# Minibinder design against a PepSY domain-containing protein

The target is a PepSY domain-containing protein from Phyllobacteriaceae. Its site combines a helix, carrying L34, A35 and S38, with a neighbouring strand that runs from E47 to N54.

Target sequence: MKNKAVYLALSAALVSGSAYALDLVPGTQLGTGLAAISGELSESGFEITRYDRNAGMIEVYAVKGDVRHEVHIDPATGKITRVESTTRRGPSPLPGASEEQVRAMLADQGYEIMTFERERRKIEVYAKKDGRLWEIKVHPGTGEVLSVEAEG

The starting design is a 69-residue minibinder: MFSEEQRRQIDAFMEEVDPNTSITALVSEFEAHVEANADDLSGPLTEEELDRMLFEALRALGLDFIDRQ

Modelled complex:
């Protein structure tokens, strides 16, 4: 019973914004230290794969699904200053984006494909992973994953 | 850098932690450890103190990566 209730109550009160999806964009408040940042990110389903603190900047790599976000945070304010997002499985797929190869590549990454649409400028895939729907865009000529975004 | 109490907390945690843990799990487990053993500290940790202790645990596990990509 050592302060568990107080700790939980404070955490719940401080993350009232958790009723909204966390947007990893400049200006979003995460925190000024690893504990606060990890709390916000993990509450939204992100896994931290790297944490580094240099003079004047906190750098965090946060992964959710197949998207890695490199997040820079101002240590004085705790606000995001920059986000760069990439797919972790970038251009490794074979060229010649046959539907079978794209489906196999995504299935190997844990996606359950819901829809597959080939268009002139993109292949657009909606797939479920980790209990969430993802929109995945694939280059129709090369098979490279161009983006992975949470649906919405 | 660390008080004697803070070092004891870090050392005790390191005896129990899975060396293959993730950073996210490490943070959650360390916070739970500090909360469960709060009586062993002379007062509540500041956010800065907690961050320094967490980073020391990261270094001890070799999880203090520098990305050079």
């Amino acid at each position: 019973m050592k302060n568990k209730a107080v700790y939980l109550a404070l955490s719940a009160a401080l993350v009232s914004g958790s009723a909204y999806a966390l947007d990893l964009v400049p200006g979003t408040q995460l925190g000024t230290g690893l504990a606060a940042i990890s709390g916000e990110l993990s509450e939204s389903g992100f896994e931290i794969t790297r944490y580094d603190r240099n003079a004047g900047m906190i750098e965090v790599y946060a992964v959710k699904g197949d998207v890695r976000h490199e997040v820079h945070i101002d240590p004085a304010t705790g606000k995001i200053t920059r986000v760069e997002s990439t797919t972790r499985r970038g251009p490794s797929p074979l060229p010649g984006a046959s539907e079978e190869q794209v489906r196999a590549m995504l299935a190997d990454q844990g996606y359950e494909i819901m829809t597959f649409e080939r268009e002139r400028r993109k292949i657009e895939v909606y797939a479920k992973k980790d209990g969430r729907l993802w929109e995945i865009k694939v280059h129709p000529g090369t098979g490279e994953v161009l983006s992975v975004e949470a649906e919405g | 850098m660390f008080s004697e109490e803070q070092r004891r907390q870090i050392d005790a945690f390191m005896e129990e932690v899975d060396p293959n843990t993730s950073i996210t799990a490490l943070v959650s487990e360390f916070e739970a450890h500090v909360e469960a053993n709060a009586d062993d500290l002379s007062g509540p940790l500041t956010e800065e103190e907690l961050d320094r202790m967490l980073f020391e645990a990261l270094r001890a596990l070799g999880l203090d990566f520098i990305d050079r990509q």

All structures and outcomes here are computed, and none has been tested by experiment.

## Binder helices 2 and 3 and the target helix

With L50Y+D51Y, computed binding goes down sharply from the starting design. In binder helix 3, L50 rests on target A35, while D51 hydrogen-bonds to the target's L34 backbone and Y51 and forms a salt bridge with its R53. The variant has no reliable placement, perhaps because the tyrosines add bulk and remove that charge.

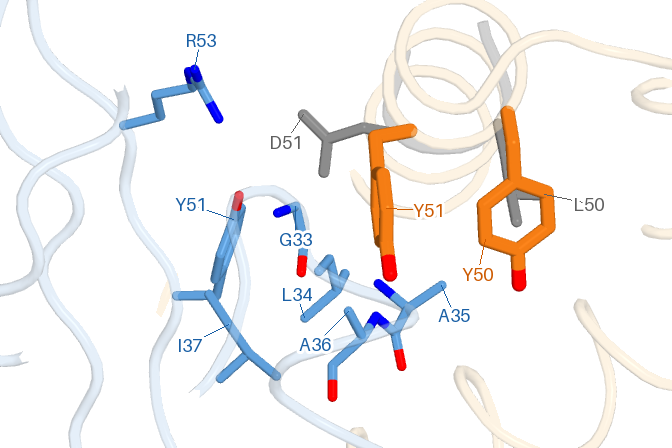
D51Y and L50Y, overlaid on the earlier pose near target G33, L34, A35, Y51 and R53, with old side chains gray, new ones orange and target residues blue. Throughout, dashed lines are the polar contacts of just the one model drawn; only those that persist from model to model count as bonds in the text.

V27K+D67A also scores far below the start. V27, in binder helix 2, sits against target L34, A35 and S38, whereas D67 only grazes target R50. The binding mode becomes uncertain, plausibly because a long, charged lysine suits that largely nonpolar patch poorly.

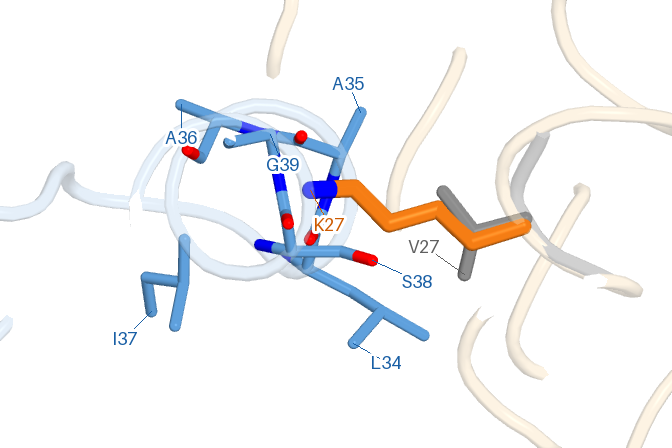
V27K, overlaid on the earlier pose beside target L34, A35 and S38.

Predicted affinity is much lower for E31N+L58F. Both binder positions are peripheral: E31 brushes target A35, and L58 brushes target L34 and Y51. Such light contacts do not explain why the model no longer settles on a pose.

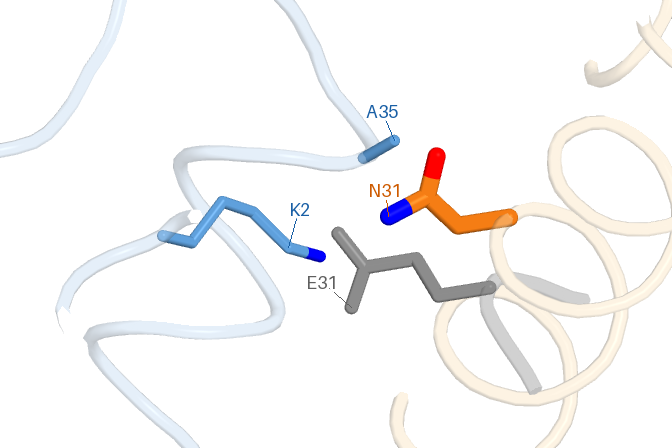
E31N, with target K2 and A35.

E31V+L54Y sends computed binding far down too. Binder L54 lies against target L34 and A35, where a tyrosine may be too large. There is no dependable pose in which to check this, and the valine may contribute.

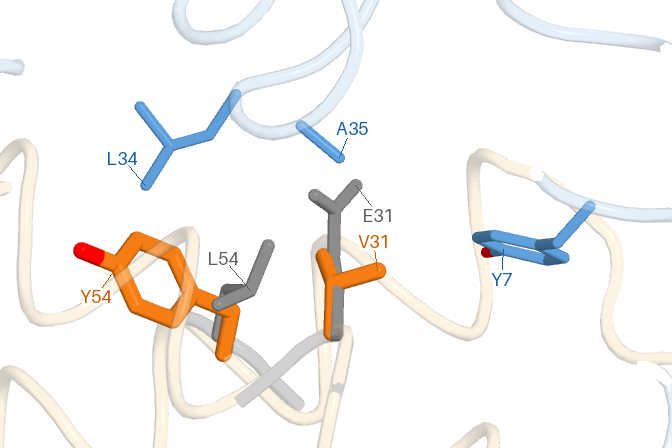
L54Y and E31V, overlaid on the earlier pose near target Y7, L34 and A35.

For L54M+D67L, predicted affinity is lower, and the placement is again uncertain. Methionine keeps binder position 54 nonpolar but may fit target L34 and A35 less neatly than branched leucine. The light touch of binder D67 on target R50 is also altered, so the cause stays open.

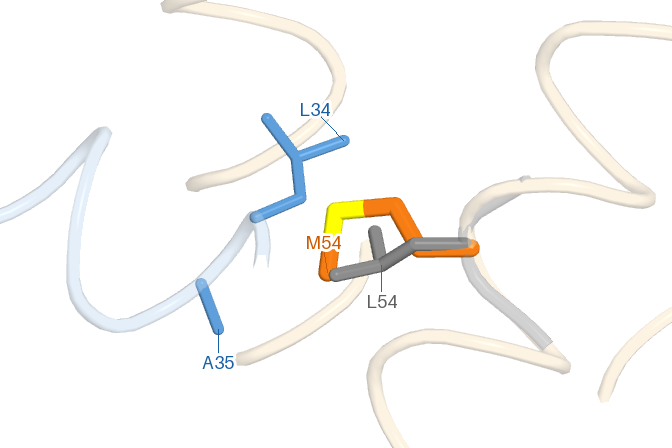
L54M, overlaid on the earlier pose beside target L34 and A35.

E47I+D51W scores far below the start and yields no trustworthy complex. Isoleucine cannot make the hydrogen bond from binder E47 to target T32. Tryptophan, like tyrosine earlier, puts a large ring in place of binder D51's compact carboxylate, which probably disrupts its bonding at the start of the target helix.

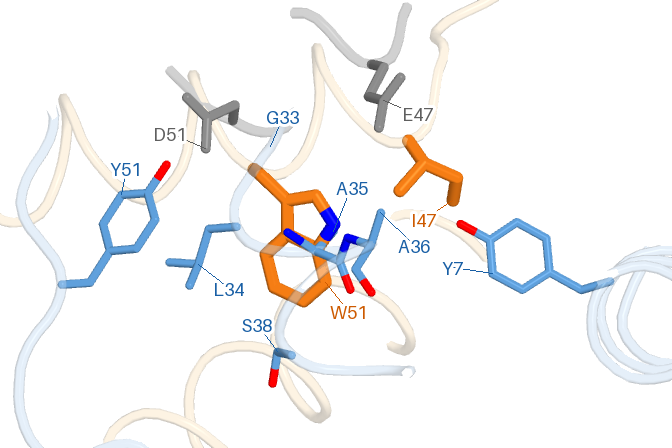
D51W and E47I, overlaid on the earlier pose near target Y7, G33, L34, A35 and Y51.

## The binder's C-terminal segment and helix contacts

With F65V+R68N, computed binding goes up sharply. Binder R68 has no stable partner, but N68 pairs backbone to backbone with target R53 and hydrogen-bonds to target N54. On the binder's strand, F65 skims target R50, Y51 and D52, while V65 skims only Y51. The pose shifts, and binder L54 loses its packing on target L34.

Valine favors strand geometry, and removing an arginine may ease the approach to target R53, though neither effect is isolated. This variant becomes the running best.

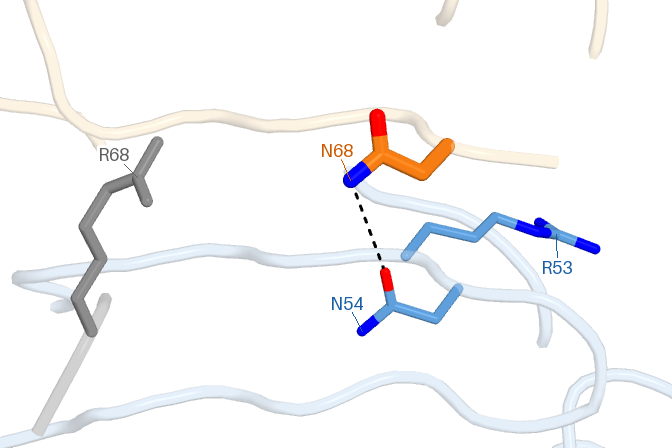
R68N with target R53 and N54, the old binder overlaid on the new pose.

Predicted affinity for T24Y+V27N is far lower than for the new running best. In binder helix 2, T24 packs against target E47 and hydrogen-bonds to the target I48 backbone, while V27 covers target L34 and S38. No pose is well supported. Tyrosine probably cannot reproduce threonine's short-range bond, and asparagine, like lysine, makes a nonpolar contact polar.

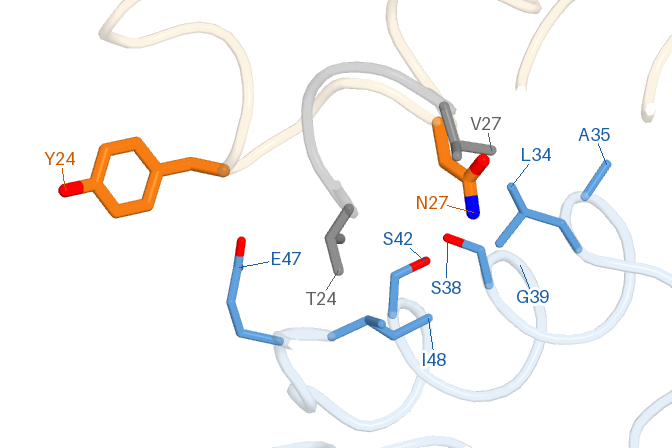
T24Y and V27N, overlaid on the earlier pose near target L34, S38, E47 and I48.

E31K+E47S scores above the running best, and both substitutions are carried forward. Binder K31 grazes target A35, as the glutamate did, and now G39 too. Binder E47, by this stage only brushing target T32, becomes a serine with no lasting contact. The contacts hardly account for the gain, although the less negative charge may help.

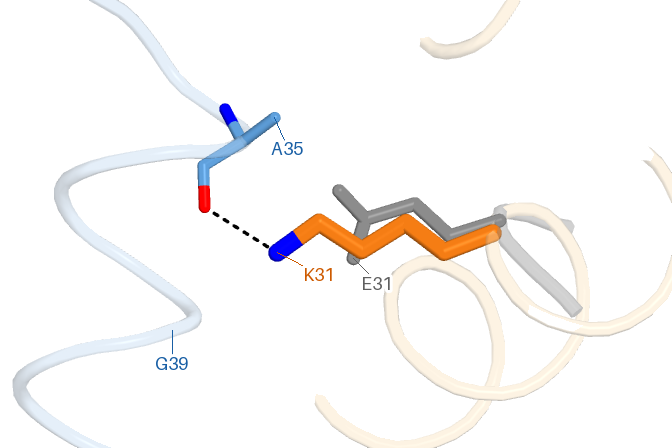
E31K, with target A35 and G39.

## Along the target strand and around the rim

A57I+I66S leaves computed binding about level with the running best. Binder position 57 makes no persistent contact either way. On the binder's strand, S66 keeps the backbone hydrogen bonds of I66 to target Y51 and R53, and trades packing on target D52 for a hydrogen bond. Neither substitution is kept.

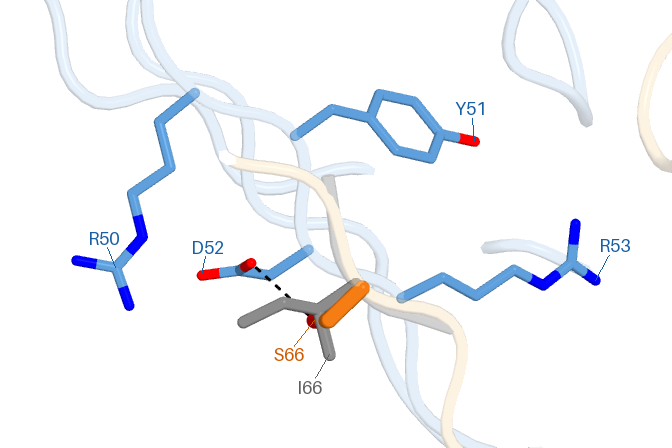
I66S, beside target R50, Y51, D52 and R53.

S22D+Q69Y gives a much lower predicted affinity. Binder loop residue S22 hydrogen-bonds to target E47, whereas D22 brings a like charge close to it. The pose moves, and binder T24 stops packing on that glutamate. Binder Y69 lies on target R53 as Q69 did, so repulsion at position 22 is the likelier cause.

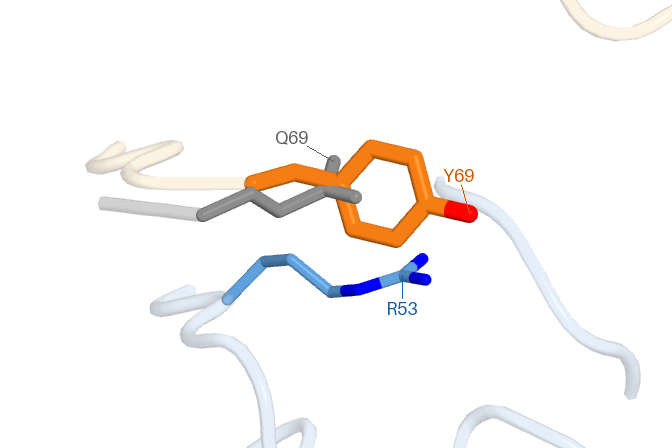
Q69Y with target R53, the old binder overlaid on the new pose.

E48D+I66S scores about the same as the running best, which stands. Position 48, in binder helix 3, has no regular target partner as either acid. Binder S66 again preserves the strand pairing and hydrogen-bonds to target D52.

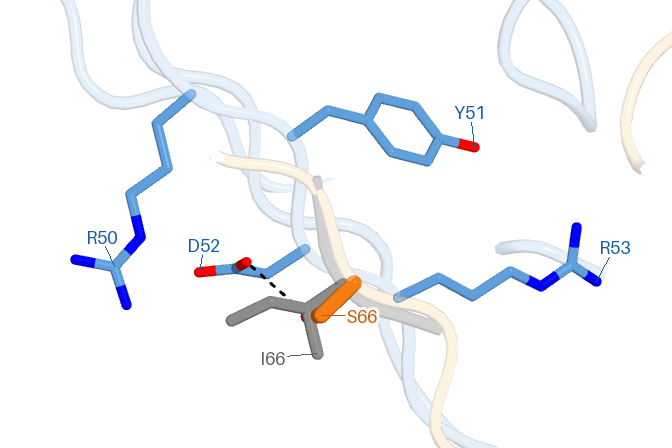
I66S, with the target strand from R50 to R53.

Computed binding goes down steeply with D51I+Q69E, and the pose is unresolved. In the running best, binder D51 packs on target G33 and L34 and hydrogen-bonds to the backbone of L34 and A35. This resembles a helix cap, in which a carboxylate accepts bonds from exposed amides, something isoleucine cannot do. Binder Q69, which rests on target R53, changes too, so the loss cannot be assigned to D51I alone.

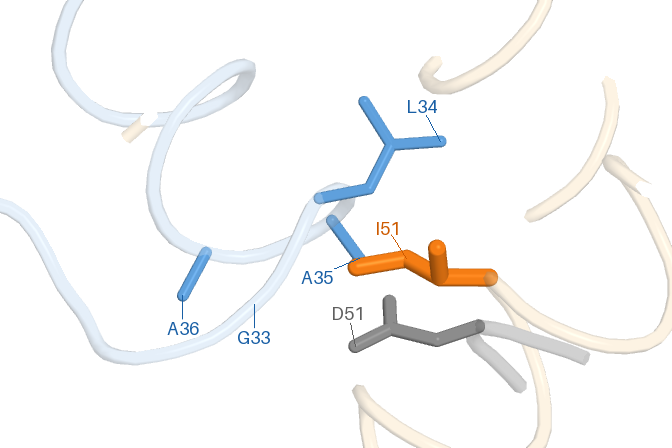
D51I, overlaid on the earlier pose beside target G33, L34, A35 and A36.

Predicted affinity is essentially unchanged by E15A+I66S, which is not adopted. Position 15, in binder helix 1, makes no steady contact before or after. Binder S66 once more holds target Y51 and R53 through its backbone and bonds to D52, suggesting that the main chain matters most here.

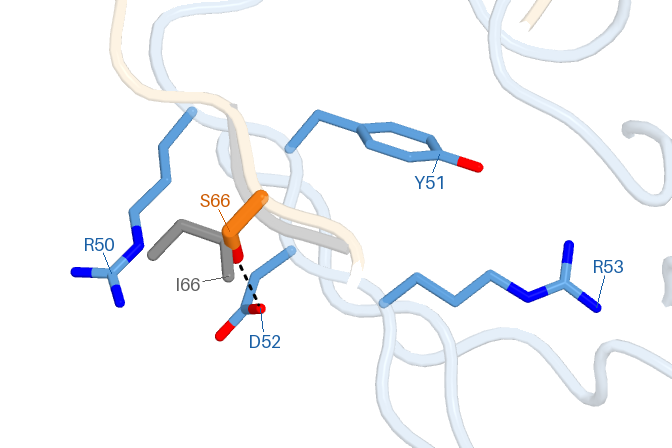
I66S, alongside target Y51, D52 and R53.

## The binder loop facing target R50

D64N+V65I scores far below the running best. Binder N64 retains the packing on target R50 and the backbone bond to target Y51, and adds a hydrogen bond to the target T49 backbone, but loses the salt bridge from D64 to R50. Binder I65 presses on target Y51 more than valine does, while binder I23 loses contact with target T49. The new contacts apparently cannot offset the missing charge pair, or the larger isoleucine disturbs the fit.

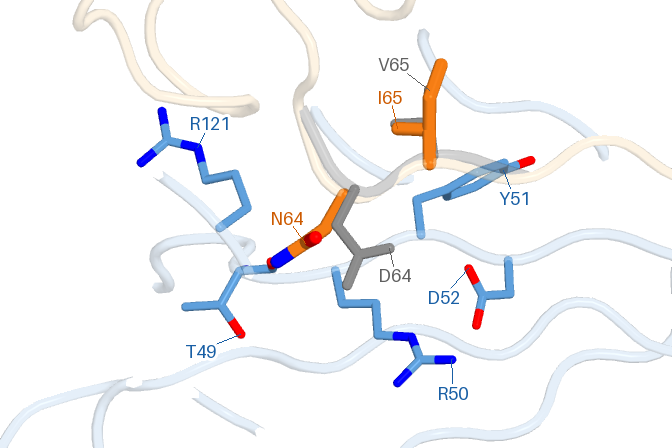
D64N and V65I near target T49, R50, Y51 and D52, the old binder overlaid on the new pose.

With D64F+N68I, predicted affinity is much lower and no convincing pose emerges. Phenylalanine cannot form binder D64's salt bridge with target R50. Binder N68 bonds to target R53 through its backbone, which isoleucine could do in principle, though its branching might alter the loop's shape.

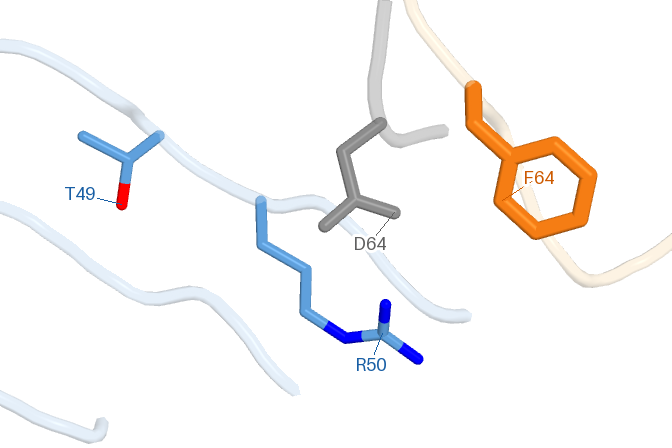
D64F, overlaid on the earlier pose beside target T49 and R50.

K31M+D64I takes computed binding far down, leaving the placement in doubt. Binder K31 only skims target A35 and G39, while D64I again removes the charge facing target R50. That loss is common to all the position 64 variants and is the simplest explanation, although each carries another substitution.

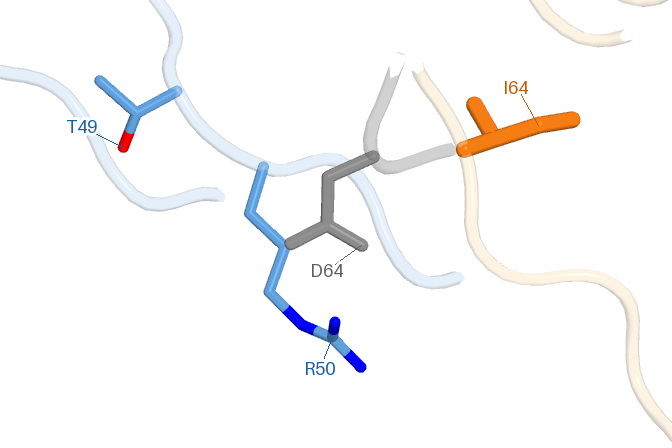
D64I, overlaid on the earlier pose near target T49 and R50.

## What the target wants from a binder

The best design overall carries E31K+E47S+F65V+R68N. Its predicted affinity is far higher than that of the start, and its interface is modelled with confidence.

Final sequence: MFSEEQRRQIDAFMEEVDPNTSITALVSEFKAHVEANADDLSGPLTSEELDRMLFEALRALGLDVIDNQ

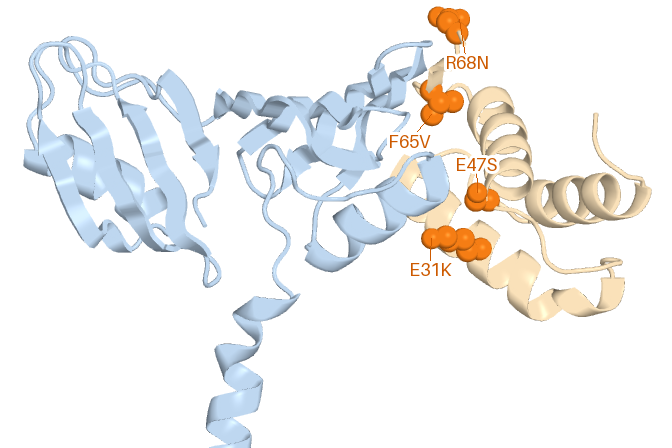
The whole final complex, with the target pale blue, the binder pale orange and side chains that differ from the start as orange spheres.

At the target helix, the predictions favor nonpolar binder side chains: V27, L50, L54 and F55 together cover target L34, A35, S38 and Y51. They also favor an aspartate at binder position 51, bonding to the backbone at that helix's start. Variants with polar residues at binder position 27, or aromatic rings at 50, 51 or 54, all score lower.

At one end of the target strand, the predictions favor small hydroxyl side chains, binder S22 and T24, against target E47 and I48, with binder I23 packing on target I48, T49 and R50. An acid beside target E47 is best avoided.

Further along, they favor backbone pairing of binder residues 64, 66 and 68 with target Y51 and R53, together with a negative charge at binder position 64 for target R50. Binder V65 and N68 do well together, and position 66 accepts isoleucine or serine. Because every variant combines substitutions, these preferences for individual positions remain inferences.